The target was a methylated-DNA--[protein]-cysteine S-methyltransferase from a Syntrophomonadaceae bacterium.

Target sequence: MKEAFRQLELYLAGKLKRFDLPLKAEGTPFMKKVWEKLVEVPYGTTASYKDLAIASGNPKAVRAVGMANARNPIAIFIPCHRIIGTNGKLVGYGGGLELKTWLLDMEASHSLEELPGR

Starting antibody Fv, with heavy (HC) and light (LC) chains each numbered sequentially: VH: QVQLVQSGAEVKKPGSSVKVSCKASGGTLSKYFVSWVRQAPGQGLEWMGGILEYYRYKNYAQKFQGRVTITADESTSTAYMELSSLRSEDTAVYYCARDNREVTYPEEGGGYGMDIWGQGTTVTVSS VL: QSALTQPASVSASPGQSITISCTGTSSDIGDYEDVSWYQQHPGKAPKLLIFDDSKRASGVSHRFSGSKSGNTASLTISGLQAEDEADYYCASDTESEGRVFGTGTKVTVL

A model of the two together, with the target as the first chain:
């Protein structure tokens, strides 16, 4: 717990872009697969629900992926805020769209400083 | 008022590539979803893909996956579409279009529409 | 991906109302897919008429209205005028395929 809090503080300060923590999220096998692929969405980037469905092995399961994303038990560590609609529309976030925007903006501003090439 | 100004007409040979630019004046692009749409002579509109530069997101229509590359340059408020391995069937007018609101503004529900369109760029592919 | 199905043409006299249908599969048009409508005069870029199924774009006449029921979206033009003669396209914002246009409808004012 102390290490998770330390990494969270660094993340919120823009000083950590990838968590190195053991994840223990309870859920169905499908939900765990979705969360595993969610963790792979890079800092300062976003992906669609369709992208996540493909990555999770079922391209047709877009709605089920959205449900799994909404049931994410450990927000920020599993970066569900990085999932958007296919048209770039910000949809659904447990902390509200203002917090989702804040997280994405924070990541975008620090990615420009640190991402030569992409 | 925001305007989208596209690069001029191009004549290309089969197998080559084309890169069309779309520059915003009187506004910005990076926080808006920007689409590329084409229209072959006498045909309907066809969505090719789009970009949301601020959140580093792109989506390409399946038909163009592997041949289309959409990019943007925030410093010049310019979006680009490059289509490779050109064929005669790629002869069309290519439009850029910006959605009617910023994705960074919090709003619950509701869809978007392509509100601001460029003038179109004619690309002719002939041997 | 397949285009949304629209009638190829519709015609009516000035002052009449017409309705243009736009039909897709449940994954193309349903509860979660937002539909927009575009007007295109010859040689010009499309113009946004309707977004979010039924919201009129700024400056668009109240003669234009949109609706969606089941897997079909509809554009209604009431009080048809000569300048309404144009091509009309629906588009659906799908989660699975991005944006998908309809086949287009030519409206002729008799």
């Amino acid at each position: 717990m102390k290490e998770a809090f330390r990494q969270l503080e660094l993340y919120l300060a823009g000083k950590l872009k990838r968590f190195d923590l053991p994840l223990k999220a309870e859920g169905t096998p499908f939900m765990k697969k979705v969360w595993e692929k969610l963790v792979e969405v890079p800092y300062g980037t976003t992906a669609s629900y369709k992208d996540l469905a493909i990555a999770s092995g079922n391209p047709k399961a877009v709605r089920a992926v959205g449900m799994a994303n909404a049931r994410n038990p450990i927000a920020i560590f599993i970066p569900c805020h990085r999932i958007i609609g296919t048209n770039g529309k910000l949809v659904g976030y447990g902390g509200g769209l203002e917090l989702k925007t804040w997280l994405l903006d924070m990541e975008a501003s620090h990615s420009l400083e640190e991402l030569p090439g992409r | 008022q925001v305007q989208l100004v596209q690069s001029g007409a191009e004549v290309k040979k089969p197998g080559s590539s084309v890169k069309v630019s779309c520059k915003a004046s009187g506004g910005t692009l990076s926080k808006y979803f920007v689409s590329w749409v084409r229209q072959a002579p006498g045909q309907g509109l066809e969505w090719m893909g789009g970009i949301l530069e601020y959140y580093r997101y792109k989506n390409y229509a399946q038909k163009f996956q592997g041949r289309v590359t959409i990019t943007a340059d925030e410093s010049t408020s310019t979006a680009y579409m490059e289509l490779s391995s050109l064929r005669s069937e790629d002869t069309a007018v290519y439009y850029c279009a910006r959605d009617n609101r910023e994705v960074t503004y919090p709003e619950e529900g509701g869809g978007y529409g392509m509100d601001i369109w460029g003038q179109g760029t004619t690309v002719t592919v002939s041997s | 991906q397949s285009a949304l199905t629209q009638p190829a043409s519709v015609s009516a006299s000035p002052g009449q109302s017409i309705t243009i249908s736009c039909t897709g599969t449940s994954s193309d048009i349903g509860d979660y897919e937002d539909v927009s409508w575009y007007q295109q005069h010859p040689g010009k870029a499309p113009k946004l008429l309707i977004f979010d199924d039924s919201k009129r774009a700024s400056g668009v006449s109240h003669r234009f209205s949109g609706s969606k029921s089941g897997n079909t979206a509809s554009l209604t033009i009431s009080g048809l005028q000569a300048e309404d003669e144009a091509d009309y396209y629906c588009a659906s914002d799908t989660e699975s395929e991005g944006r998908v246009f309809g086949t287009g409808t030519k409206v002729t004012v008799l």

All structures and effects on binding described here were computed, not measured.

The first mutant, LC G98H, replaced a CDR-L3 glycine that grazed target Thr86 and Asn87. Predicted affinity was far lower, and no reliable complex emerged. There may be little room for a side chain beside this target loop.

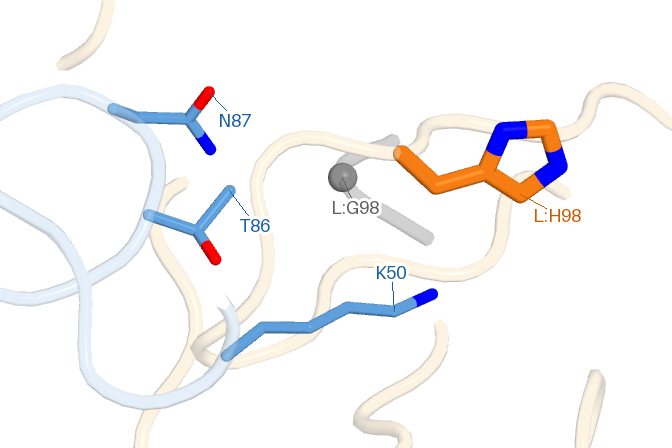
LC G98H near target Lys50, Thr86 and Asn87, with the old residue gray, the new one orange and target residues blue. These views use one predicted model apiece and draw its polar contacts as dashes; the text goes by what most predictions agree on, which may be fewer bonds.

HC L52V shortened a CDR-H2 leucine that rested against target Gly88. The mutant scored far below the baseline and could not be placed with confidence. Glycine leaves its backbone exposed, and valine may have lacked the reach to cover it.

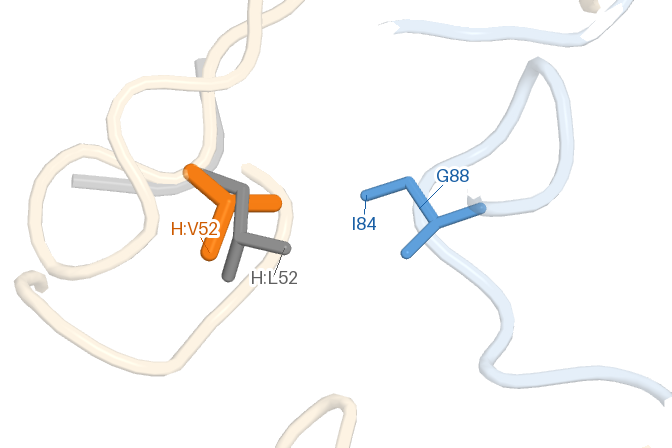
HC L52V with target Ile84 and Gly88.

LC G98L put leucine in place of the glycine bordering target Thr86 and Asn87. It came out far behind in the prediction, without a dependable binding mode. Since polar and nonpolar replacements both failed, glycine's small size or backbone flexibility probably mattered.

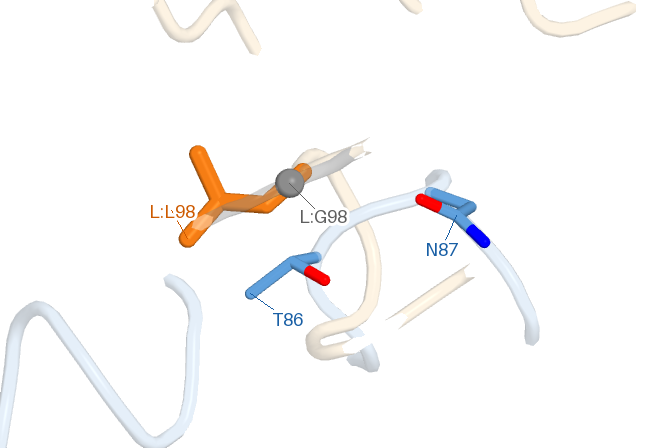
LC G98L overlaid on the baseline pose, beside target Thr86 and Asn87.

In CDR-H3, HC T104V altered a threonine in marginal contact with target Thr101 and Asp105. Predicted affinity fell sharply, and the binding geometry became uncertain. Valine is nearly the same size but lacks the hydroxyl, suggesting that polarity mattered beside these helix residues, although no hydrogen bond to the target had been evident.

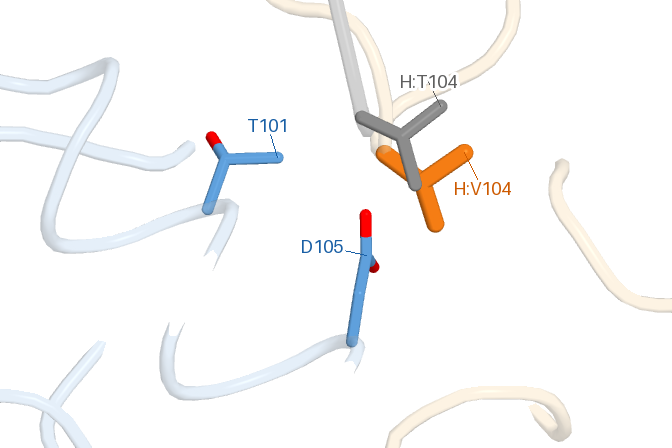
HC T104V with target Thr101 and Asp105.

HC L52S exchanged the leucine lying against target Gly88 for a small polar residue. This mutant scored far lower than the baseline and gave no trustworthy complex. As with valine, loss of a well-fitted nonpolar contact was a likely cause.

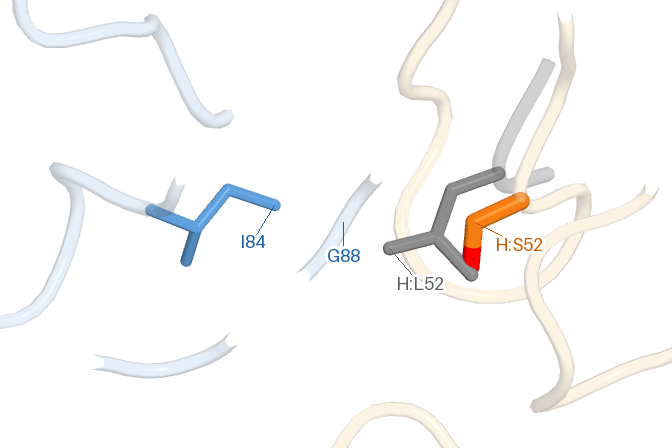
HC L52S beside target Ile84 and Gly88.

The next mutant combined LC Y32F, T94D and S96D. In the baseline, LC Tyr32 leaned on target Arg63, while LC Thr94 and Ser96 made backbone hydrogen bonds to target Thr86 and Lys50, respectively. Predicted affinity was essentially unchanged, and the mutations were not kept. LC Asp96 formed a salt bridge with target Lys50, but LC Phe32 had no lasting contact and LC Asp94 only brushed target Thr86. HC Asn59 gained a hydrogen bond to target Asn87 as HC Tyr57 lost its bond to target Thr86, so gains and losses may have cancelled.

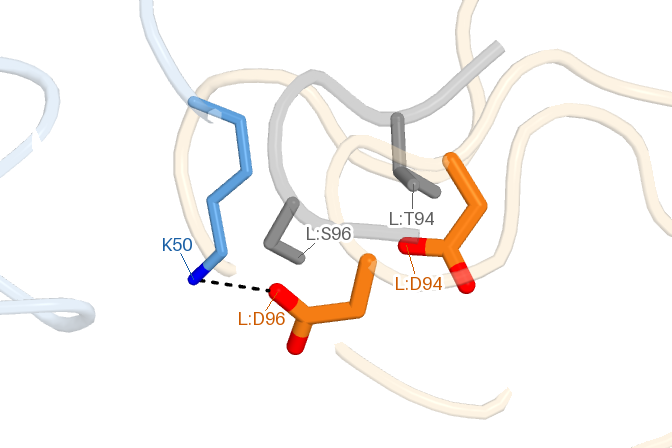
LC S96D and T94D with target Lys50.

HC Y57V removed a CDR-H2 ring that lay across target Ala47, Ser48, Ile84, Thr86 and Gly88 and hydrogen-bonded to the Thr86 backbone. The mutant fell far behind in the prediction, with no convincing placement. Valine was probably too small to span these two target loops.

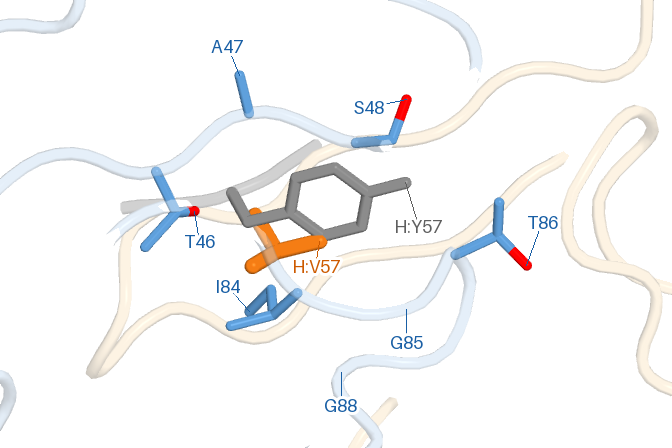
HC Y57V among target Thr46 to Ser48, Ile84 to Thr86, and Gly88.

HC G111K added a long, positive side chain to a CDR-H3 position that skimmed target Lys89. It scored level with the baseline and was not retained. The new lysine made no persistent target contact and presumably faced solvent.

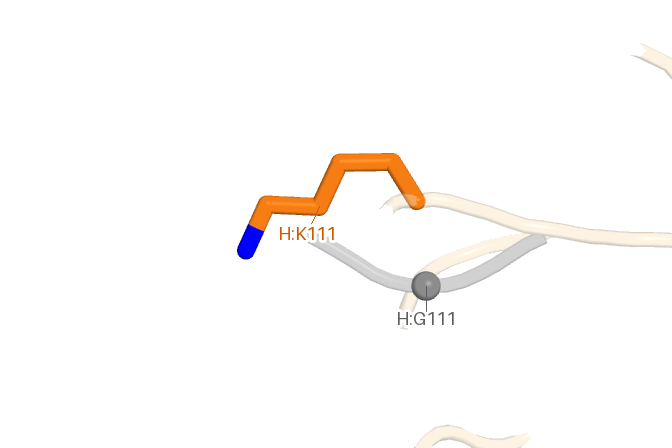
HC G111K with the baseline overlaid on the mutant pose and no target residue near enough to draw.

With HC L52R, arginine replaced the leucine covering target Gly88. Predicted affinity was much lower, and the complex could not be modelled reliably. A longer, charged side chain probably fitted this spot poorly, particularly with target Lys89 nearby.

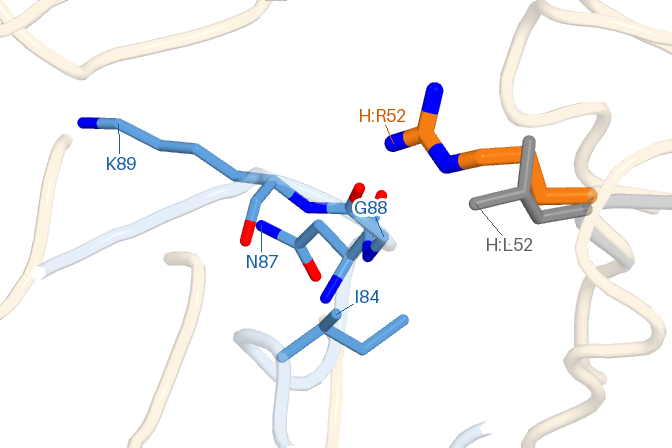
HC L52R overlaid on the baseline pose, with target Ile84, Asn87, Gly88 and Lys89.

HC Y57W enlarged the ring that bridged target Ala47 and Ser48 and the loop from Ile84 to Gly88. It scored far below the baseline, still the starting design, and its placement was uncertain. Together with the valine result, this suggested a space sized for a single aromatic ring.

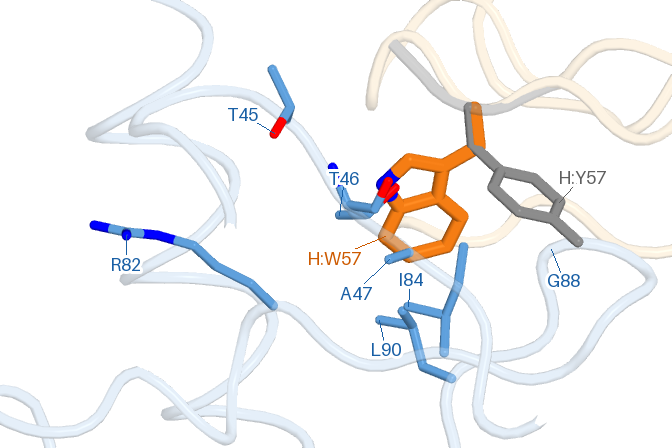
HC Y57W overlaid on the baseline pose, near target Thr46, Ala47, Ile84, Gly88 and Leu90.

HC Y57F, HC E108P and LC I29V were introduced together. HC Tyr57 had spanned the two target loops and bonded to the target Thr86 backbone, HC Glu108 had grazed target Leu97, and LC Ile29 had no stable target contact. The mutant came out ahead in the prediction and became the baseline. HC Phe57 gave up the hydrogen bond but kept the packing and extended it to target Thr46. Neither HC Pro108 nor LC Val29 engaged the target consistently, and LC Tyr32 and Glu33 lost their contacts with target Arg63. The ring thus seemed more important than its hydroxyl, though the gain could not be assigned to any one mutation.

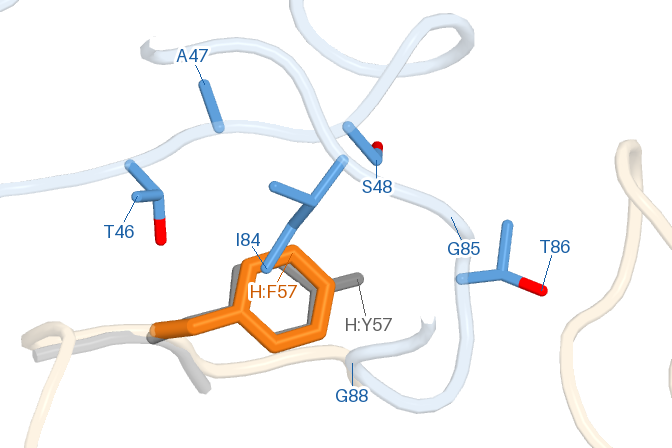
HC Y57F among target Thr46 to Ser48, Ile84 to Thr86, and Gly88.

HC Y112W changed a CDR-H3 tyrosine that lay against target Lys89. Predicted affinity stayed about the same, so tyrosine remained. Tryptophan met the same lysine, and its larger ring apparently added little.

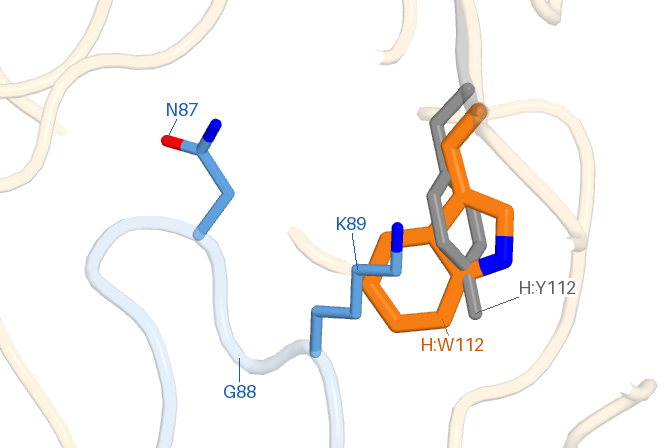
HC Y112W with target Asn87, Gly88 and Lys89.

HC Y54W replaced a CDR-H2 tyrosine that contacted target Ala108 in the baseline. The mutant scored above the baseline and was carried forward. Tryptophan hydrogen-bonded to target Asp105 and covered target Ala108, Ser109 and Leu112, while HC Tyr55 gained packing against that aspartate. The indole probably suited this helix by offering both a broad face and an NH donor.

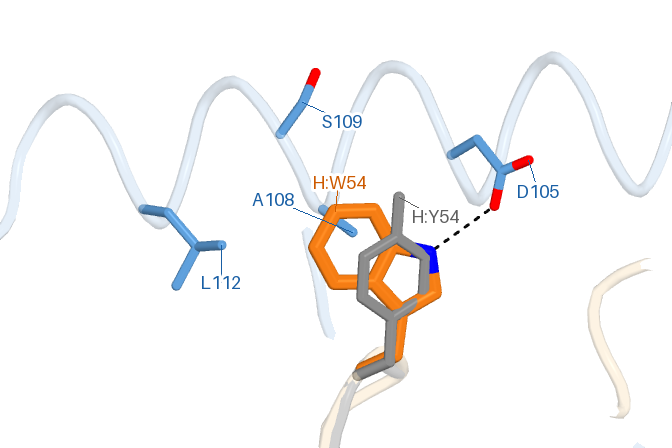
HC Y54W with target Asp105, Ala108, Ser109 and Leu112.

HC E53Q neutralized a CDR-H2 glutamate with no regular target contact. The prediction showed little difference, and the mutation was dropped. Glutamine only just reached target Gly117, suggesting that charge here mattered little.

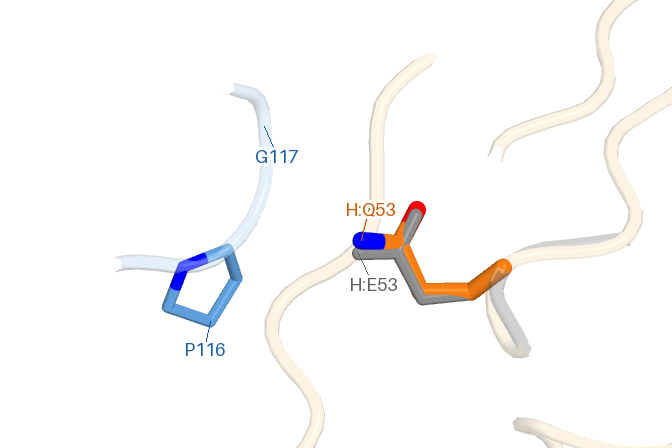
HC E53Q near target Pro116 and Gly117.

HC Y112R substituted arginine for the tyrosine resting on target Lys89. Predicted affinity was higher, making this the new baseline. Arginine hydrogen-bonded to the backbone of target Asn87. Elsewhere, HC Thr104 gained packing with target Thr101, and HC Tyr55 lost contact with target Leu90. A flexible donor able to reach a backbone carbonyl may have served better than either aromatic ring.

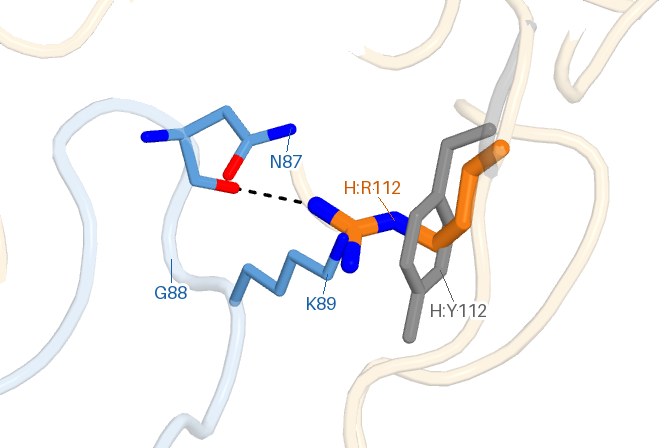
HC Y112R with target Asn87, Gly88 and Lys89.

Another mutant combined HC R56Y, F57L and R112H. HC Arg56 in CDR-H2 had contacted target Thr45 and Leu115, HC Phe57 had spanned both target loops, and HC Arg112 had bonded to target Asn87. It came out far behind in the prediction. HC Tyr56 kept the old partners and added target Arg118, but HC Leu57 retained only target Ala47 and Ile84, and HC His112 found no stable partner. HC Leu52 also lost target Gly88. Reduced contact at HC positions 57 and 112 was a plausible cause, although the mutations were not tested separately.

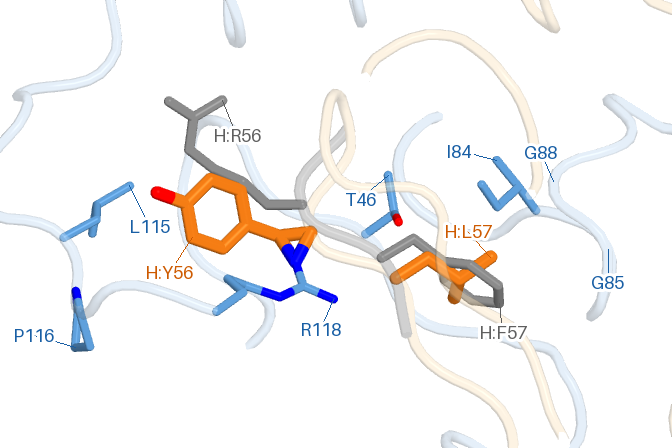
HC F57L and R56Y near target Thr46, Ile84, Gly88, Leu115 and Arg118.

HC R56L, HC T104L and LC T94Y were made together. HC Arg56 had lain against target Thr45 and Leu115, and HC Thr104 against target Leu90 and Thr101, while LC Thr94 had made a backbone hydrogen bond to target Thr86. Predicted affinity was far lower. With no reliable structure, contacts could not explain the drop, but losing the HC Thr104 hydroxyl may have contributed, as with T104V.

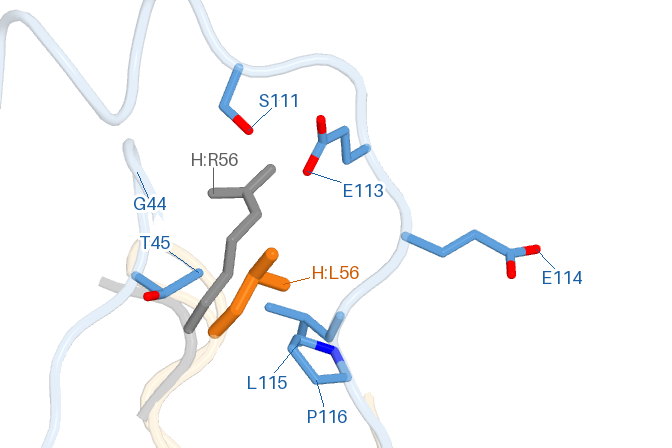
HC R56L overlaid on the baseline pose, near target Gly44, Thr45 and Glu113 to Pro116.

The best design carried HC Y54W, Y57F, E108P and Y112R with LC I29V. It scored far above the starting design, and its interface was predicted with confidence.

Final sequence: VH: QVQLVQSGAEVKKPGSSVKVSCKASGGTLSKYFVSWVRQAPGQGLEWMGGILEWYRFKNYAQKFQGRVTITADESTSTAYMELSSLRSEDTAVYYCARDNREVTYPEPGGGRGMDIWGQGTTVTVSS VL: QSALTQPASVSASPGQSITISCTGTSSDVGDYEDVSWYQQHPGKAPKLLIFDDSKRASGVSHRFSGSKSGNTASLTISGLQAEDEADYYCASDTESEGRVFGTGTKVTVL

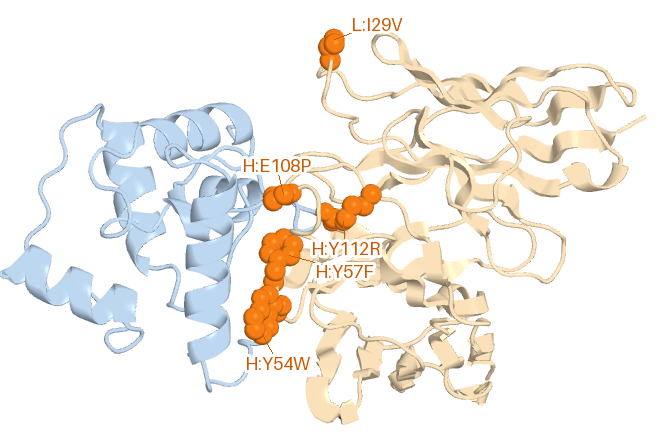
The final complex, with the target pale blue, the binder pale orange and side chains that differ from the start as orange spheres.

Overall, the predictions favored an aromatic CDR-H2. HC Trp54 supplied a broad ring and a donor for target Asp105, HC Phe57 bridged the two target loops, and HC Leu52 covered target Gly88. HC Tyr55, never varied, hydrogen-bonded to target Thr46 and Asp105. Along target Thr86 to Lys89, the final model favored polar partners, including HC Arg112, HC Asn59, LC Asp93 and a salt bridge from LC Asp34. In that model, HC Val103, Thr104 and Pro108 also gathered around target Leu90.

The predictions argued against replacing HC Leu52, putting an aliphatic residue or tryptophan at HC position 57, making HC Thr104 nonpolar, or adding bulk at LC Gly98.